# Substitutions in an antibody Fv against a DUF1768 domain-containing protein

The target is a DUF1768 domain-containing protein, possibly a single domain of it. The site combines an N-terminal strand, the loops that follow it and nearby helices.

Target sequence: MKVIHFYSENADYGCFSNFSLHPIVIDGVTYPTTEHYFQAQKFIDKKIIKKVINTKKPIDAAKLGRNRDFPLRKGWESMKDEVMLKAIRAKVAQHSEVKEMLLTTENAILVEHTENDHYWGDGGDGSGKNRLGKILMKVRDEWNSK

Starting Fv: VH: QVQLQESGPGLVKPSETLSLTCTVSGFTVSKYLLHWVRQAPGKGLEWLGVIDYGGSAYYNTPFTSRLTISVDTSKNQFSLKLSSVTAADTAVYYCARFHPVLEDHWGQGTLVTVSS VL: EIVLTQSPDFQSVTPKEKVTITCRASQSVHESLHWYQQKPDQSPKLLIKHASELASGIPSRFSGSGSGTDFTLTINSLEAEDAATYYCQQRFISLVTFGQGTKLEIK

Folding the sequences together gives this model.
């Protein structure tokens, strides 16, 4: 079973990164990256949401999403996987080059390789939950079943 | 068929800016990661940098202060500018598309000589 | 920065012999290690991708092996047209680097 590691948007498989500049449209709203969408969904206050969407770089959206002064959407931790899934579905559907990259991985295990994230990534040593990789594989399976 | 072709002056004076353009066909510049690599005469390959889908560029560390990579989507081109050149910047310059699944493609290379 | 160190720098070889070239990475690149061939006055040509996958149109006498930090390019029965310089390249996670090159000459 082949394993594919990805992380930086500027390297091989970089289009799998939430930081890659692949705008998505969801419910009539354009988000510059899947990271912007994900971080914006943490909040219900429209002013905070617009502030996140208007950041130029995805890292700045992530910083706003970690800002303790902004109240989180109730139940965020139970929602976050479905929010990410919706973002990735939109990205793959709306960007043919991302879909092509994803489908050509066939049945490989996709791993976000980073020491900095044990939930979305592998924790660097394989101990992480790799939820982003699993969501990418789920979306790949959805397209293959069509 | 995928093709990349470098163009620009073959001779640049010291302290001036080296400027090259890569024209591509068979794909759209904004959909792929695109690279510049150089090779000094008789030496090995040296990676210079990459430009991503959104036009953000990432540079090899020694070049961060002198190198600019940019894209012109209306012309399906991407470009390299290297400022304050010296004789050490004399090299064949390649543009390239590296891809983990699709085949890699290189331009044919263009020699740039830095001389008075 | 991930440094790739090739060995040997130069080798003079007889046709039909088996040739091995090694590439050592300063830290693990898993399988994200690729091999290029470059003939004089030509652009580099991809031979092996992802450590062991033969690139399209490349003769089966070329093979690659390894993972992590230690990689080998093998030419099982050298032909005259294989005289060239060979480079390893990594594209793991970020930043691209190349090995210093291995020049093969035919005796």
């Amino acid at each position: 079973m082949k394993v594919i590691h990805f992380y930086s948007e500027n390297a091989d498989y970089g289009c799998f990164s939430n930081f890659s500049l692949h705008p998505i449209v969801i419910d009539g709203v354009t988000y510059p990256t899947t990271e912007h969408y994900f971080q914006a969904q943490k909040f219900i206050d429209k002013k905070i949401i617009k502030k996140v969407i208007n950041t130029k770089k995805p890292i700045d959206a992530a910083k706003l999403g970690r800002n303790r002064d902004f109240p989180l959407r109730k139940g965020w931790e139970s929602m976050k996987d479905e929010v990410m899934l919706k973002a990735i579905r939109a990205k793959v559907a709306q960007h043919s080059e991302v879909k092509e990259m994803l489908l050509t991985t066939e049945n490989a295990i996709l791993v976000e390789h980073t020491e900095n994230d044990h939930y979305w990534g592998d924790g660097g040593d394989g101990s992480g939950k790799n939820r982003l990789g699993k969501i990418l594989m789920k979306v790949r399976d959805e397209w293959n079943s069509k | 068929q995928v093709q990349l072709q470098e163009s620009g002056p073959g001779l640049v004076k010291p302290s001036e800016t080296l400027s090259l353009t890569c024209t591509v066909s068979g794909f759209t510049v904004s959909k792929y990661l695109l690279h510049w690599v150089r090779q000094a005469p008789g030496k090995g390959l040296e990676w210079l940098g990459v430009i991503d889908y959104g036009g953000s560029a990432y540079y090899n560390t020694p070049f961060t202060s002198r190198l600019t990579i940019s894209v012109d989507t209306s012309k399906n081109q991407f470009s390299l500018k290297l400022s304050s050149v010296t004789a050490a910047d004399t090299a064949v310059y390649y543009c390239a598309r590296f891809h983990p699944v699709l085949e890699d493609h290189w331009g044919q290379g263009t020699l740039v000589t830095v001389s008075s | 920065e991930i440094v790739l160190t090739q060995s040997p720098d130069f080798q003079s070889v007889t046709p039909k012999e088996k040739v091995t070239i090694t590439c050592r990475a300063s830290q693990s690149v898993h399988e994200s290690l690729h091999w290029y061939q470059q003939k004089p006055d030509q652009s580099p040509k991809l031979l092996i991708k992802h450590a062991s996958e033969l690139a399209s149109g490349i003769p089966s006498r070329f093979s690659g092996s390894g993972s992590g930090t230690d990689f080998t390019l093998t030419i099982n029965s050298l032909e005259a047209e294989d005289a060239a310089t060979y480079y390893c390249q990594q594209r793991f996670i970020s930043l691209v680097t190349f090995g210093q090159g291995t020049k093969l000459e035919i005796k």

Binder residues are labelled VH or VL, and numbering is sequential along each chain rather than by an antibody scheme. All structures and binding outcomes here are computational estimates, and none has been measured.

## VL I93V and VL S94Y

Given these substitutions, the design is expected to bind less well than the starting Fv, which remains the baseline. In CDR-L3, VL I93 rests against target F6, Y7 and H113, while the shorter valine reaches only Y7. VL Y94 replaces serine's glancing contacts with packing against target N10. New polar contacts form elsewhere, and neither substitution can be singled out as the cause.

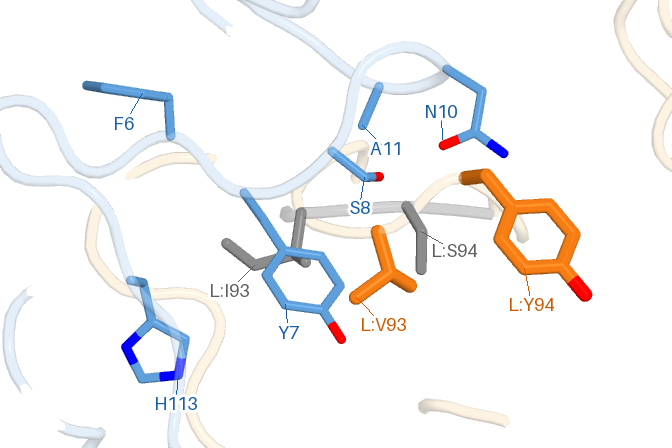
VL I93V and S94Y near target F6, Y7, N10 and H113, with old side chains gray, new ones orange and target residues blue. Throughout, dashed lines are the polar contacts of just the one model drawn; the text follows the consensus of the predictions, so the two can differ.

## VH D52S and VL I93S

This design is predicted to bind better and becomes the baseline. VH D52 in CDR-H2 only grazes target E9, whereas serine hydrogen-bonds to target N10. VL S93 gives up isoleucine's packing, but VL S32, VL H34 and the VL R91 backbone gain hydrogen bonds to target D12. Removing a negative charge beside an acidic loop may help, as may making room for that loop, though the effects are not separated.

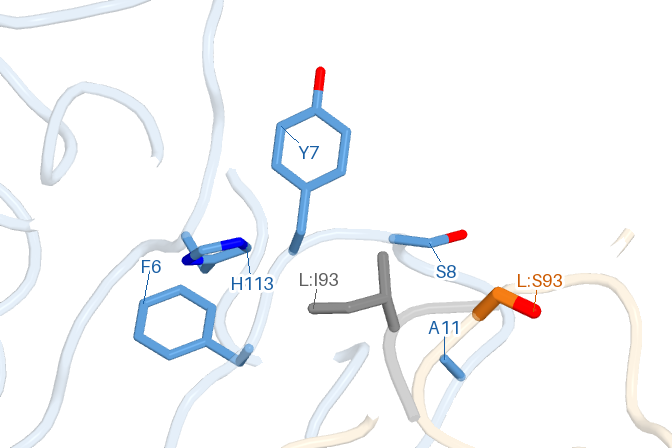
VL I93S beside target F6, Y7, A11 and H113.

## VH Y53W, VH H99F, VL S32G and VL F92P

This combination looks like a large step backward in predicted binding and is dropped. VH W53 adds a hydrogen bond to target H22, and VH F99 extends its packing to target E100. However, VL P92 loses the aromatic contact with target H5 and H113, and the hydrogen bonds just gained at target D12 disappear, including that of VL S32. The VL losses plausibly outweigh the VH gains.

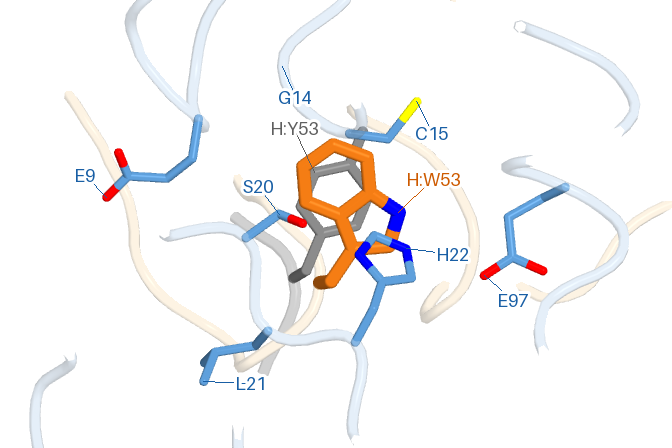
VH Y53W among target G14, C15, S20, L21 and H22.

## VH K31P

In this model, VH K31P leaves the Fv far worse at binding, so lysine stays. Either residue lies against target E97, but with proline, VH Y53 loses its packing against target C15 and S20. Proline may distort CDR-H1 and disturb the neighbouring loop, and it also removes a positive charge beside a glutamate.

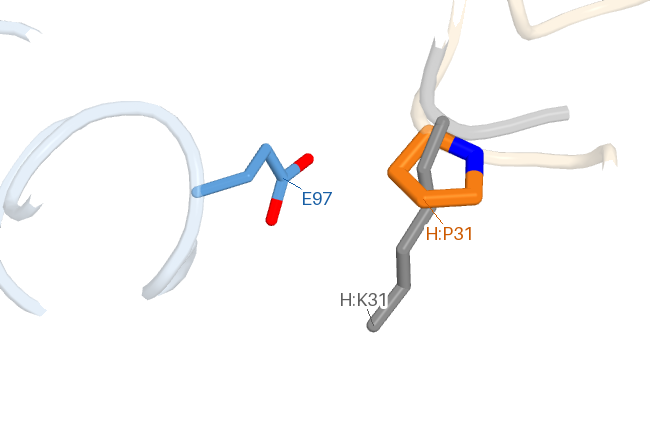
VH K31P next to target E97.

## VH H99S

Think of VH H99S as a predicted upgrade to binding, and it joins the baseline. The CDR-H3 histidine leans on target M101, while serine only brushes target D12 and M101. VH V101 now packs against that methionine, although VL S32 loses its hydrogen bond to target D12. The smaller residue may let the loop present a better hydrophobic partner to the helix.

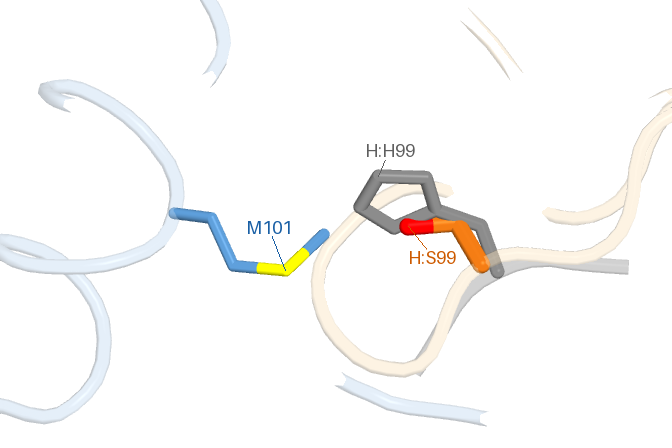
VH H99S next to target M101.

## VH A57G, VH E103Q, VL L95Q and VL V96L

With these substitutions, computed affinity rises, and all are carried forward. None of the positions makes a lasting target contact before or after, and VH Y58 loses its hydrogen bond to target E9. The contacts do not explain the gain.

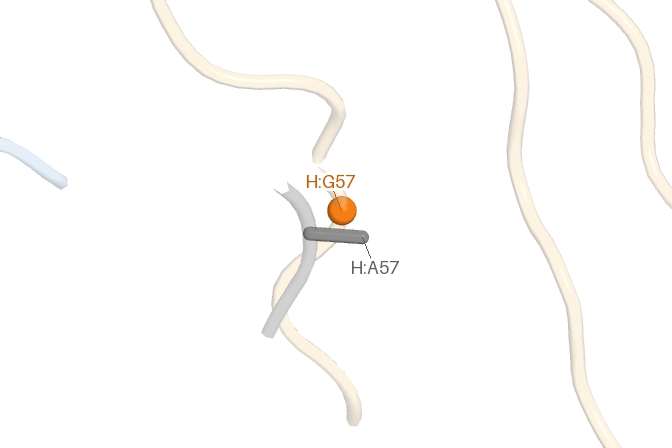
VH A57G, with no target residue close enough to draw.

## VH Y58L

Given VH Y58L, the design is expected to roughly equal the baseline in binding, and tyrosine is kept. Leucine packs against target N10 just as tyrosine does, suggesting that this contact needs neither the ring nor its hydroxyl.

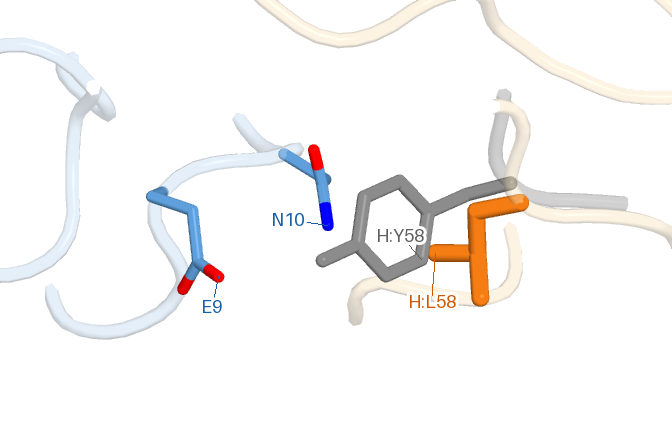
VH Y58L near target E9 and N10.

## VH Y53N

The VH Y53N design is predicted to bind worse and is set aside. Tyrosine spreads across target C15, S20, L21 and H22, and asparagine trades that coverage for a hydrogen bond to the target L21 backbone. VH V50 gains packing against target N10, but VH S52 loses its hydrogen bond there. A small amide seems a poor replacement for a broad ring.

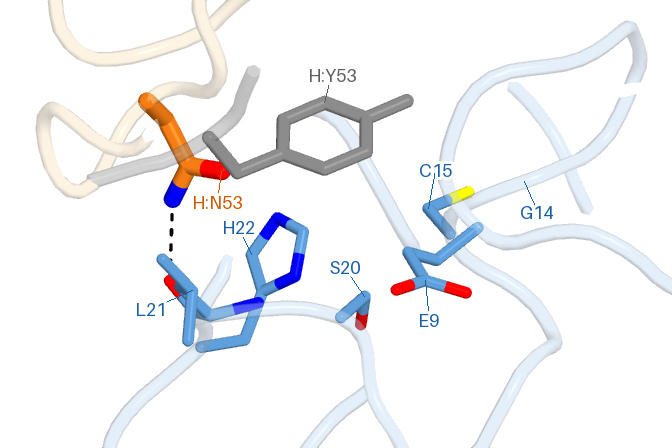
VH Y53N among target C15, S20, L21 and H22.

## VH Y53Q, VH Y58H, VL H30Y and VL S32I

This set looks like a major setback for modelled binding, so the baseline stands. VH Q53 hydrogen-bonds to target H22 but abandons the rest of tyrosine's patch, and the bond from VH S52 to target N10 is lost again. VH H58 still meets target N10, VL Y30 adds a hydrogen bond to target H113, and VL I32 sets a nonpolar group against charged target D12. The losses resemble those of VH Y53N, though any of these substitutions may contribute.

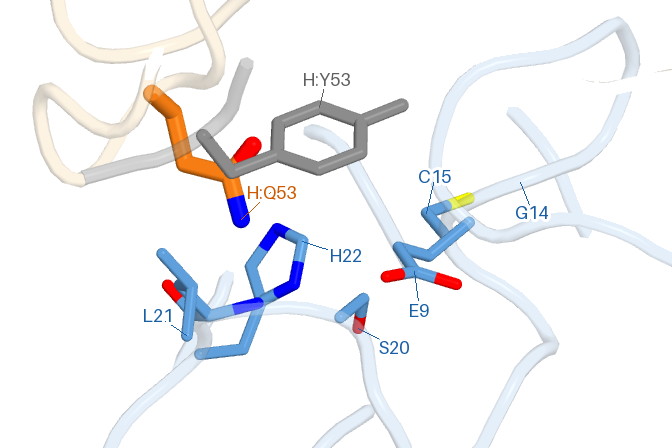
VH Y53Q among target C15, S20, L21 and H22.

## VH Y32R, VH V50L, VH L102H and VL F92H

In this model, these substitutions leave binding about the same and are not adopted. VH L50 packs against target N10, VH H102 hydrogen-bonds to target E100, and VL S32 regains its bond to target D12. Meanwhile, VH R32 loosens contact with target E97, and VL H92 gives up phenylalanine's packing against target H5, F6 and H113. Gains and losses may cancel.

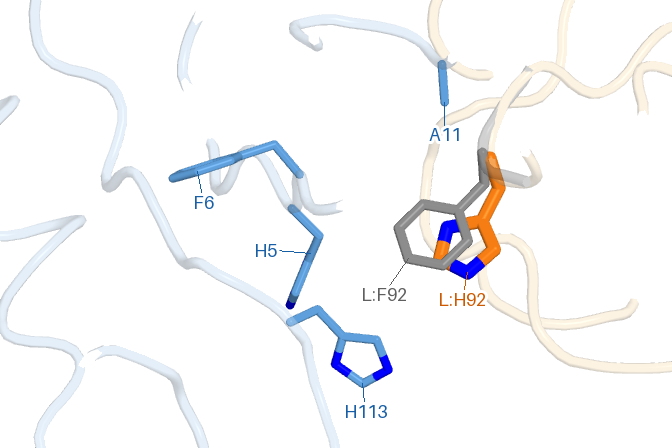
VL F92H near target H5, F6, A11 and H113.

## VL H30F

Think of VL H30F as neutral for predicted binding, with histidine retained. Both rings sit against target H5 and H113, so ring shape may matter more than polarity here. Neighbouring VL E31 loses its packing against target I4 and a hydrogen bond to target H5, at no evident net cost.

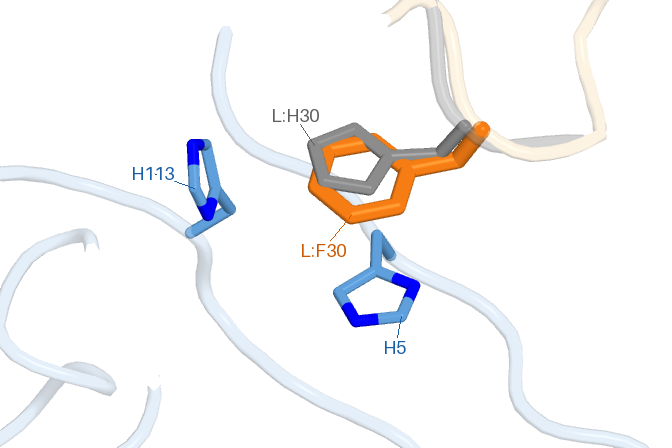
VL H30F beside target H5 and H113.

## VH V50F, VH S52W, VH Y58G and VL R91Y

With these substitutions, computed affinity falls far below the baseline, and none is kept. The Fv cannot be placed reliably on the target, so its new contacts are unknown. In the baseline, these VH positions surround target N10, and VL R91 forms a salt bridge with target D12. Large rings may crowd that loop, and tyrosine cannot supply arginine's charge.

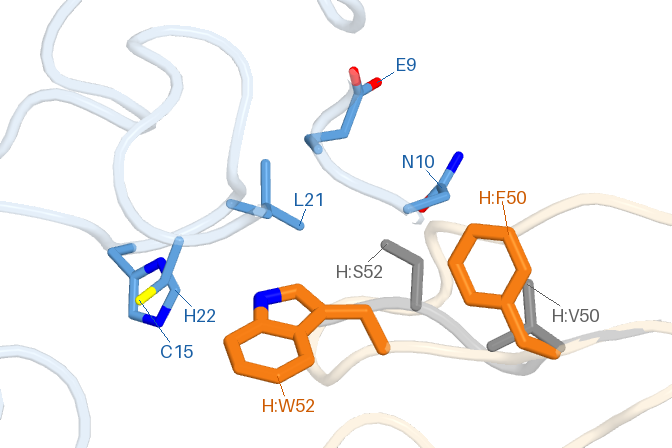
VH S52W and V50F, laid onto the baseline pose, near target E9, N10, C15, L21 and H22.

## VH G54M

Given VH G54M, binding is expected to fall short of the baseline, so glycine stays. Methionine packs against target L21, which glycine scarcely reaches. However, VH S52 loses its hydrogen bond to target N10, and VH Y53 its packing against target C15. The added side chain may shift CDR-H2 away from more useful contacts.

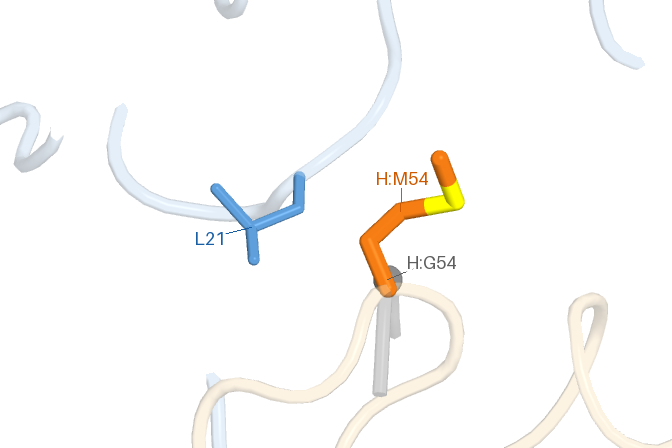
VH G54M next to target L21.

## VL E31G

The VL E31G design is predicted to bind about as well, and the baseline is unchanged. Glutamate lies against target I4 and hydrogen-bonds to both the backbone and side chain of target H5. Glycine keeps none of this, suggesting that these contacts add little, perhaps because they only just repay the cost of stripping water from a carboxylate.

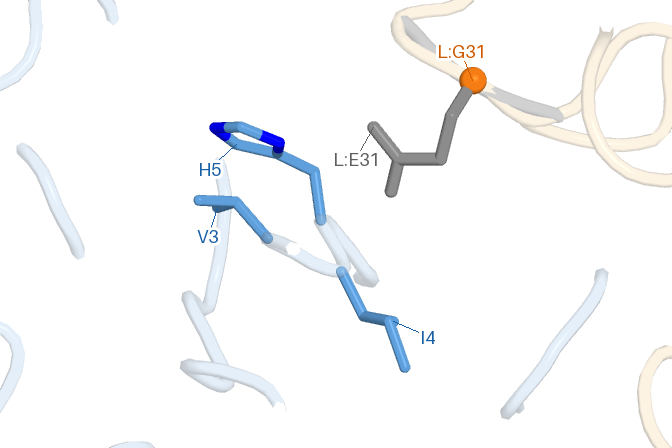
VL E31G beside target V3, I4 and H5.

## VH G54V and VL E31N

This pair looks like a large step backward in predicted binding and is discarded. VH V54 meets target P58, and VH S52 again loses its hydrogen bond to target N10. VL N31 gives up glutamate's contacts and only skims target K2 and V3. Since VL E31G is tolerated and VH G54M is not, valine is the likelier cause, though it is not tested alone.

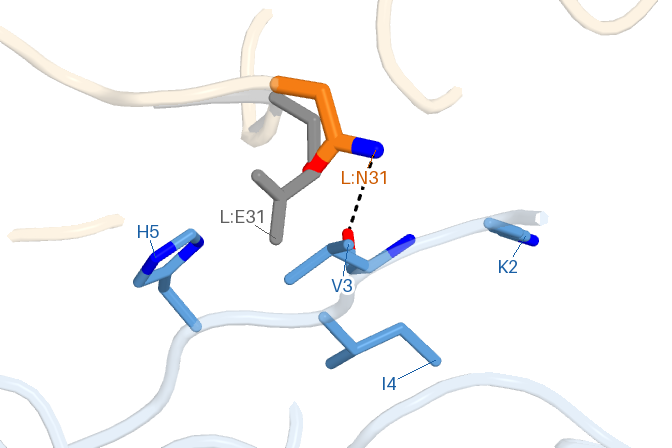
VL E31N beside target K2, V3, I4 and H5.

## The final design and what the target wants

The best design carries VH D52S, A57G, H99S and E103Q with VL I93S, L95Q and V96L. It is predicted to bind far better than the starting Fv, and its interface is modelled with confidence.

Final Fv: VH: QVQLQESGPGLVKPSETLSLTCTVSGFTVSKYLLHWVRQAPGKGLEWLGVISYGGSGYYNTPFTSRLTISVDTSKNQFSLKLSSVTAADTAVYYCARFSPVLQDHWGQGTLVTVSS VL: EIVLTQSPDFQSVTPKEKVTITCRASQSVHESLHWYQQKPDQSPKLLIKHASELASGIPSRFSGSGSGTDFTLTINSLEAEDAATYYCQQRFSSQLTFGQGTKLEIK

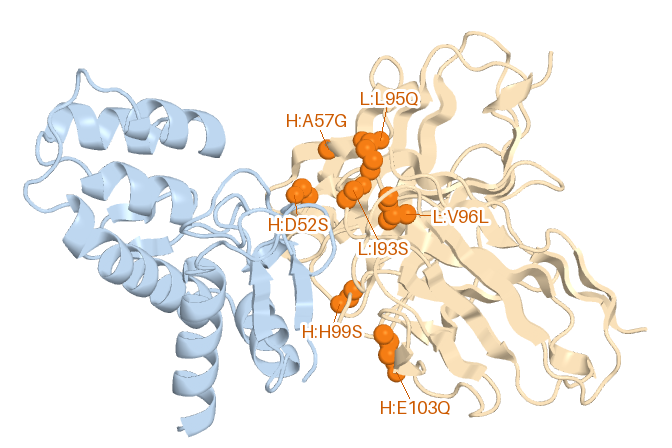
The final complex, with the target pale blue, the binder pale orange and side chains that differ from the start as orange spheres.

The predictions favor polar partners for the target's acidic loop: a small hydrogen-bonding serine at VH 52 for target N10, and VL H34 and positively charged VL R91 for target D12, although none is tested alone. Beside these, they favor a broad ring at VH 53 spanning target C15 and S20 to H22, with glycine at VH 54. Nonpolar VH P100 and V101 cover target Y13 and M101, and serine is preferred over histidine at VH 99.

There is more latitude elsewhere. VH 58 accepts tyrosine or leucine, VL 30 histidine or phenylalanine, and VL 31 glutamate or glycine.

The predictions argue against proline at VH 31, amides at VH 53, bulk at VH 54 and, less certainly, large rings crowded around target N10. Added contacts do not rescue any design that loses the hydrogen bond between VH S52 and target N10.